The starting design is an antibody Fv modelled against the pyrimidine/purine nucleoside phosphorylase of Aliivibrio salmonicida, with its CDR-H3 loop lying against the target's β-strands.

Target sequence: MLTVNSYFDESVKSIGFEQNKNAISVGVMLPGSYTFGTNAAEKMTVVTGSLTIKRSSDADWVTFSSGEFFSVEGSSSFDVNVEIETAYLCEYL

Starting design: VH: EVQLVQSGAEVKKPGSSVKVSCKASGYTFTDYRIHWVRQAPGQGLEWIGEIDTKSGKTNYNQKFKDRATLTVDKSTSTAYMELSSLRSEDTAVYYCARRMETPALPIGFAIWGQGTLVTVSS VL: DIQMTQSPSSVSASVGDRVTITCKASQGSPLNFAWYQQKPGKSPKLLIYAAGYLFSGVPSRFSDSGSGTDFTLTISSLQPEDFATYFCQQYDDSSYTFGGGTKVEIK

Binder residues are labelled VH or VL and numbered sequentially along each chain, not by an antibody scheme; unlabelled residues are the target's. VH P103 nestles among F36, M44, F78, Y88 and C90, while VH T102 hydrogen-bonds to Y7, E42 and Y92. CDR-H1 meets T35, CDR-H2 faces D9, and CDR-L2 gathers around N39. Nothing here rests on measurement: all structures and outcomes are predicted.

## Mutant 1: VH A104L

With VH A104L in CDR-H3, the design is predicted to bind far more tightly. Alanine touches C90 and Y92; leucine also reaches A23, I24 and E91, keeping the backbone hydrogen bond to S25 and adding one to E42. The larger nonpolar side chain probably fills spare room against the strands. This becomes the best design so far.

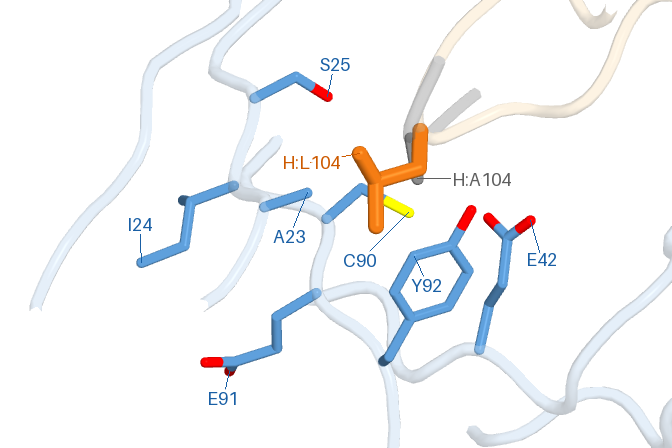
VH A104L, old side chain gray and new orange, with target residues A23, I24, S25, E42, C90, E91 and Y92 in blue. Throughout, dashed lines are the polar contacts of just the one model drawn; the text counts only contacts that most of the models share.

## Mutant 2: VL S56R

VL S56R, in CDR-L2, leaves predicted binding about unchanged and is not kept. The backbone bond to N39 persists, while a hydrogen bond to S75 gives way to one with the T38 backbone, apparently an even trade.

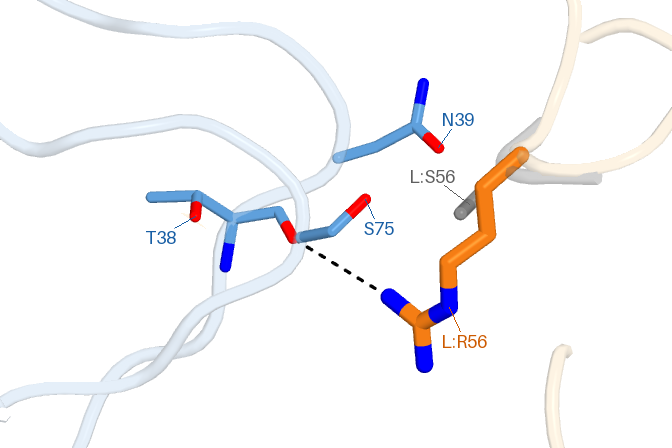
VL S56R beside T38, N39 and S75.

## Mutant 3: VH R33H

The CDR-H1 mutant VH R33H is predicted to bind far more weakly and is dropped. Arginine forms a salt bridge with E10, which the shorter, mostly neutral histidine is unlikely to preserve. The mutant cannot be placed reliably on the target, so this explanation is tentative.

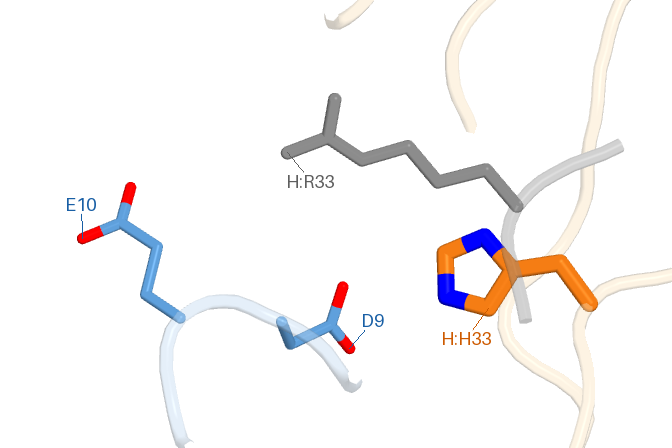
VH R33H with D9 and E10.

## Mutant 4: VH L104A and VL A51L

Pairing VH L104A with VL A51L greatly weakens predicted binding, and neither is retained. VH 104 loses A23, I24 and E91, whereas VL 51 in CDR-L2 has no stable contact as either residue. The reversion is the likelier cause, given the first mutant, although VL A51L is not tested alone.

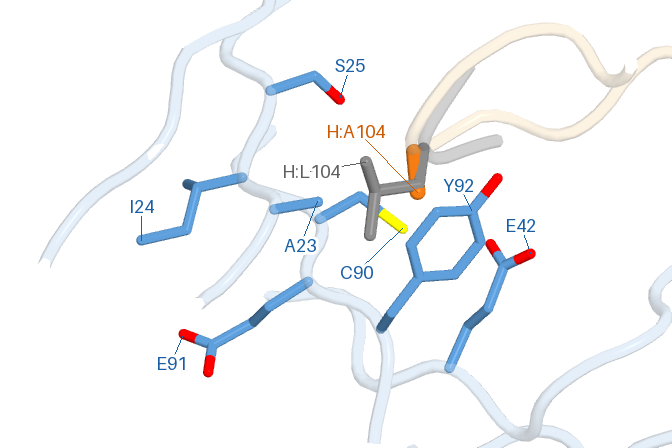
VH L104A among A23, I24, C90, E91 and Y92.

## Mutant 5: VH L105W

Carrying VH L105W in CDR-H3, the design is expected to bind much more weakly, so leucine stays. Tryptophan keeps the backbone bond to Y7 and adds contact with G16 and F17. However, VH R99 loses its bond to the S6 backbone, and VH P103 and VH L104 lose E42, suggesting that the bulky ring displaces the loop.

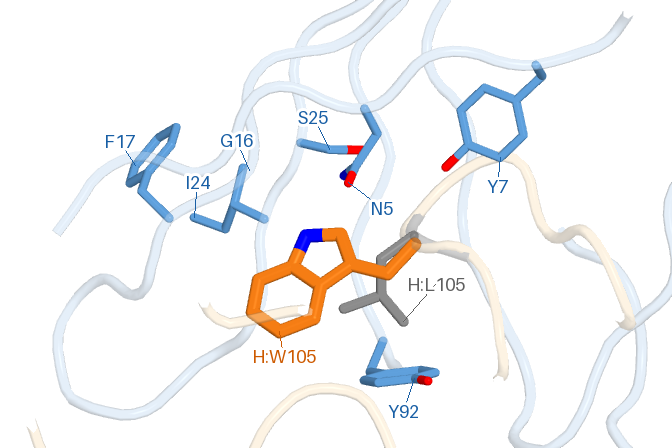
VH L105W near Y7, G16 and F17.

## Mutant 6: VL F55E

VL F55E, in CDR-L2, also gives a mutant predicted to bind far more weakly, and it is discarded. Phenylalanine rests against N39; glutamate hydrogen-bonds to it instead, while framework residue VL Y49 loses its own bond to N39. The new bond probably cannot repay the lost aromatic packing and the cost of stripping water from a charge.

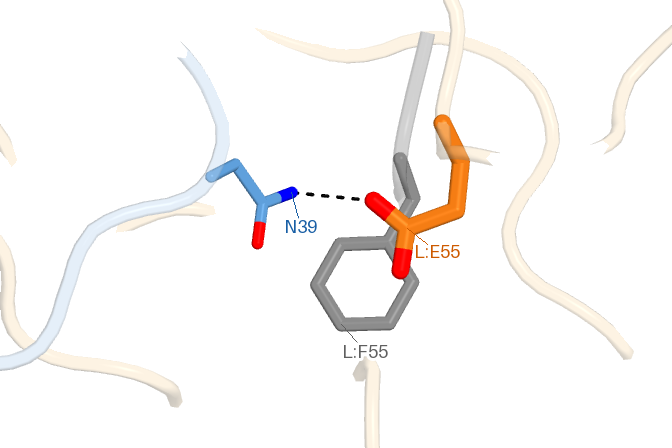
VL F55E next to N39.

## Mutant 7: VH T102K

Predicted binding falls sharply with VH T102K, which is set aside. This CDR-H3 threonine touches G37 and hydrogen-bonds to E42 and, through its backbone, Y7. Although lysine could complement the charge of E42, it may be too long for the site; the mutant's placement is too uncertain to tell.

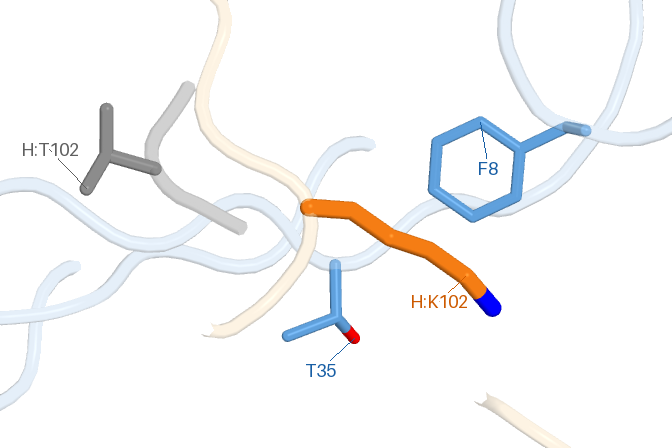
VH T102K with F8 and T35, the old binder superimposed on the new pose.

## Mutant 8: VH D31S and VH L104V

Together, VH D31S and VH L104V yield a design predicted to bind much more weakly, and neither is kept. The CDR-H1 aspartate only grazes F8, whereas the leucine spans A23, I24 and C90 to Y92. Shorter, β-branched valine may fit poorly there, but no dependable model of the complex emerges, and the two effects cannot be separated.

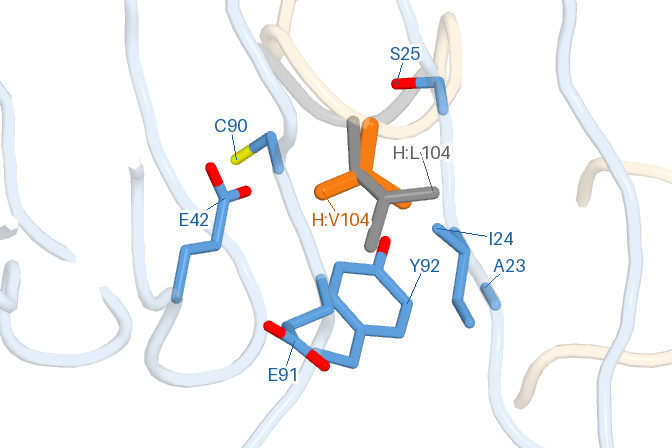
VH L104V with A23, I24, C90, E91 and Y92.

## Mutant 9: VH L105T

The VH L105T mutant is predicted to bind far more weakly and goes no further. The backbone bond to Y7 survives, so local contacts do not explain the loss. More distant shifts may contribute: VH Y32 and VH R99 lose their bonds to the T35 and S6 backbones, and VH D31 approaches the similarly charged D79.

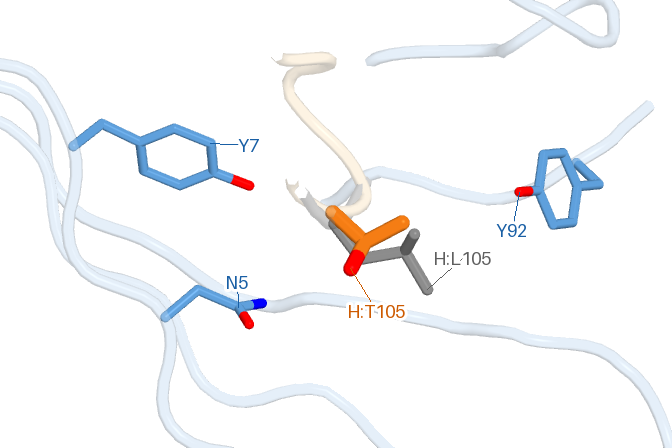
VH L105T beside N5, Y7 and Y92.

## Mutant 10: VH D52R and VH L105G

With VH D52R and VH L105G, the Fv is predicted to bind more tightly, and both are carried forward. In CDR-H2, aspartate puts a negative charge beside D9; arginine still touches D9 and forms a salt bridge with E10, while VH S55 gains a bond to D9. Glycine preserves the backbone bond to Y7. Better charge matching and a more flexible CDR-H3 are both plausible causes, but neither substitution is isolated.

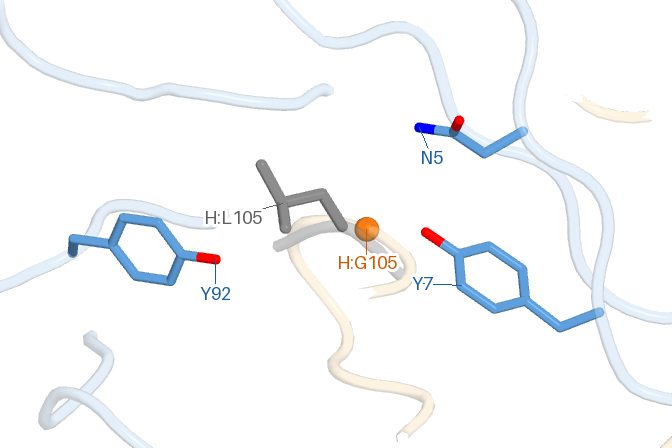
VH L105G beside N5, Y7 and Y92.

## Mutant 11: VH M100Q

VH M100Q, in CDR-H3, weakens predicted binding relative to the best design so far and is dropped. Methionine lies against G37 and T38, which glutamine only skims. Despite its similar length, the polar amide probably suits this surface less well.

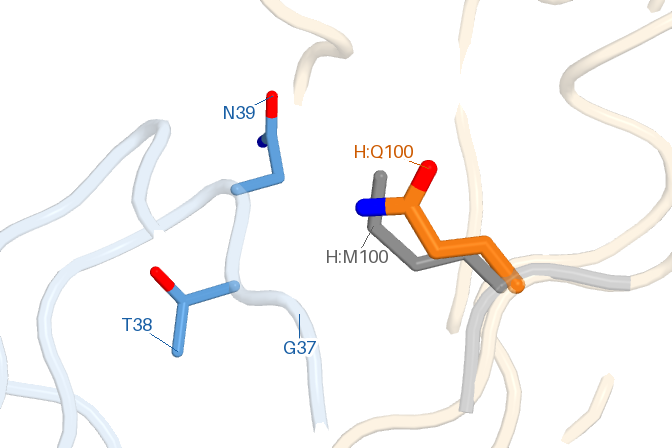
VH M100Q near G37, T38 and N39.

## Mutant 12: VH R52Y and VH L104A

A mutant combining VH R52Y and VH L104A is predicted to bind more weakly and is not retained. Tyrosine touches D9 but lacks the salt bridge to E10, although VH K57 gains one. Alanine gives up A23, I24 and E91. Either loss could contribute.

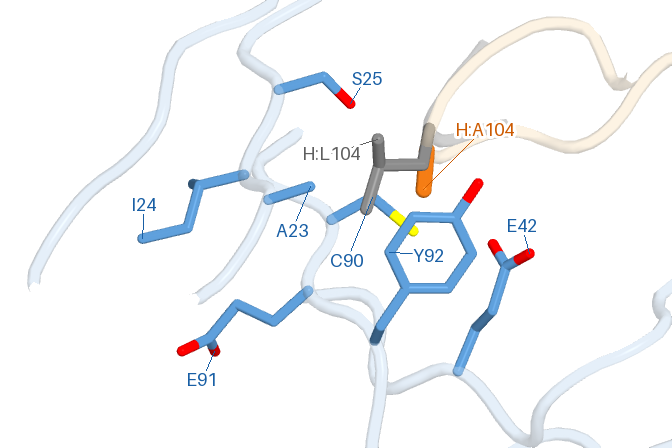
VH L104A with A23, I24, S25, C90 and Y92.

## Mutant 13: VH L104A and VL F55Y

Weaker binding is also predicted for VH L104A with VL F55Y, so neither is adopted. Tyrosine maintains the aromatic contact with N39, while alanine again covers less of the strands and VH R52 loses its salt bridge. The effect of the added hydroxyl alone remains unknown.

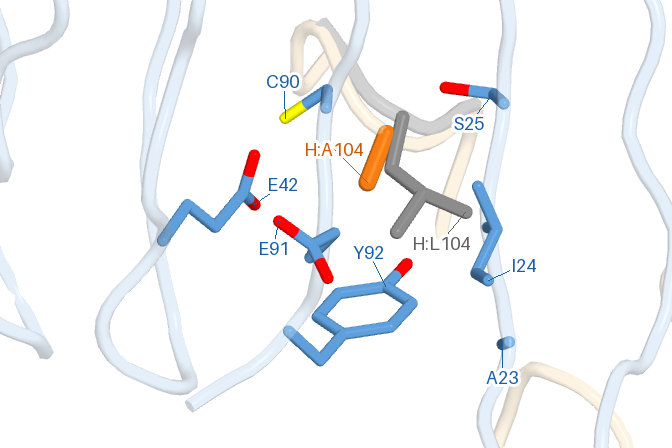
VH L104A alongside S25, E42, C90 and Y92.

## Mutant 14: VH D31M

After VH D31M in CDR-H1, the design is predicted to bind slightly more tightly, becoming the best design so far. Aspartate contacts F8; methionine extends to Y34 and T35 as well, and VH Y32 now meets F8. A flexible nonpolar chain plausibly suits this partly aromatic patch.

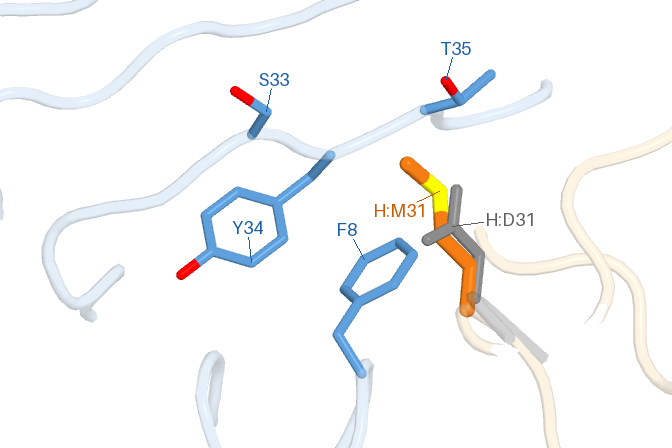
VH D31M with F8, S33, Y34 and T35.

## Mutant 15: VH L104A

On its own, VH L104A gives a mutant predicted to bind slightly more weakly, and leucine is kept. Alanine retains C90 and Y92 but loses A23, I24, S25 and E91. The penalty is much smaller than the original gain, perhaps because the intervening substitutions reduce reliance on this position.

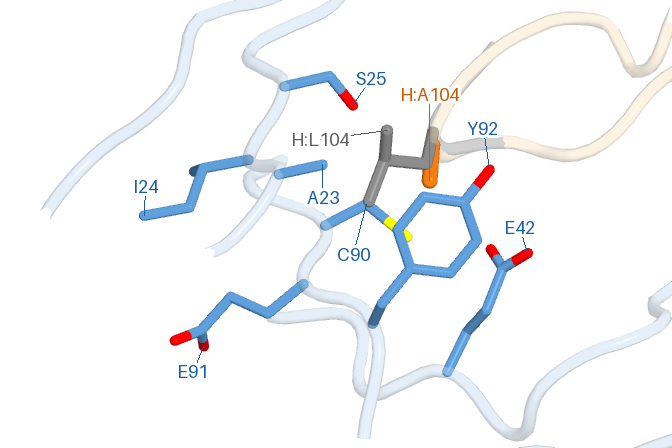
VH L104A among A23, I24, S25, C90, E91 and Y92.

## The resulting design

The best design overall carries VH D31M, VH D52R, VH A104L and VH L105G, and is predicted to bind far more tightly than the start, with a confidently modelled interface.

Final design: VH: EVQLVQSGAEVKKPGSSVKVSCKASGYTFTMYRIHWVRQAPGQGLEWIGEIRTKSGKTNYNQKFKDRATLTVDKSTSTAYMELSSLRSEDTAVYYCARRMETPLGPIGFAIWGQGTLVTVSS VL: DIQMTQSPSSVSASVGDRVTITCKASQGSPLNFAWYQQKPGKSPKLLIYAAGYLFSGVPSRFSDSGSGTDFTLTISSLQPEDFATYFCQQYDDSSYTFGGGTKVEIK

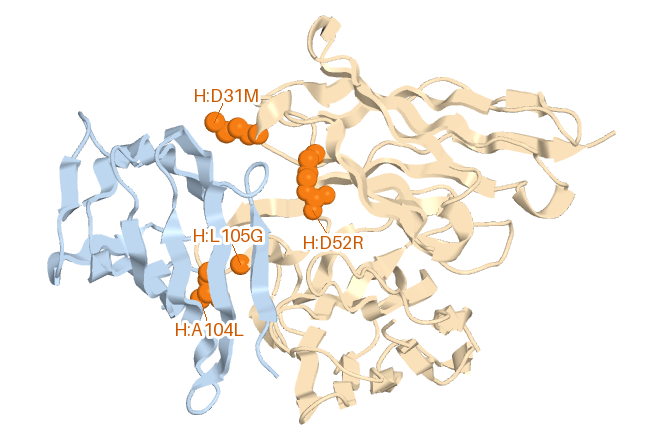
The final complex, target pale blue and binder pale orange, with side chains that differ from the start as orange spheres.

The predictions favor an interface centred on CDR-H3: methionine at VH 100 against G37, a small hydrogen-bonding threonine at VH 102, the unvaried VH P103 in its hydrophobic pocket, and leucine at VH 104 across the strands. Around this core, they favor arginines at VH 33 and VH 52 facing the acidic D9–E10 loop, an aromatic ring at VL 55 against N39 and, modestly, methionine at VH 31. Glycine at VH 105 is supported only together with VH R52, and VL 56 accepts serine or arginine.

They disfavor shortening VH 104, tryptophan or threonine at VH 105, lysine at VH 102, histidine at VH 33, and replacing the nonpolar contacts of VH 100 and VL 55 with glutamine and glutamate, respectively.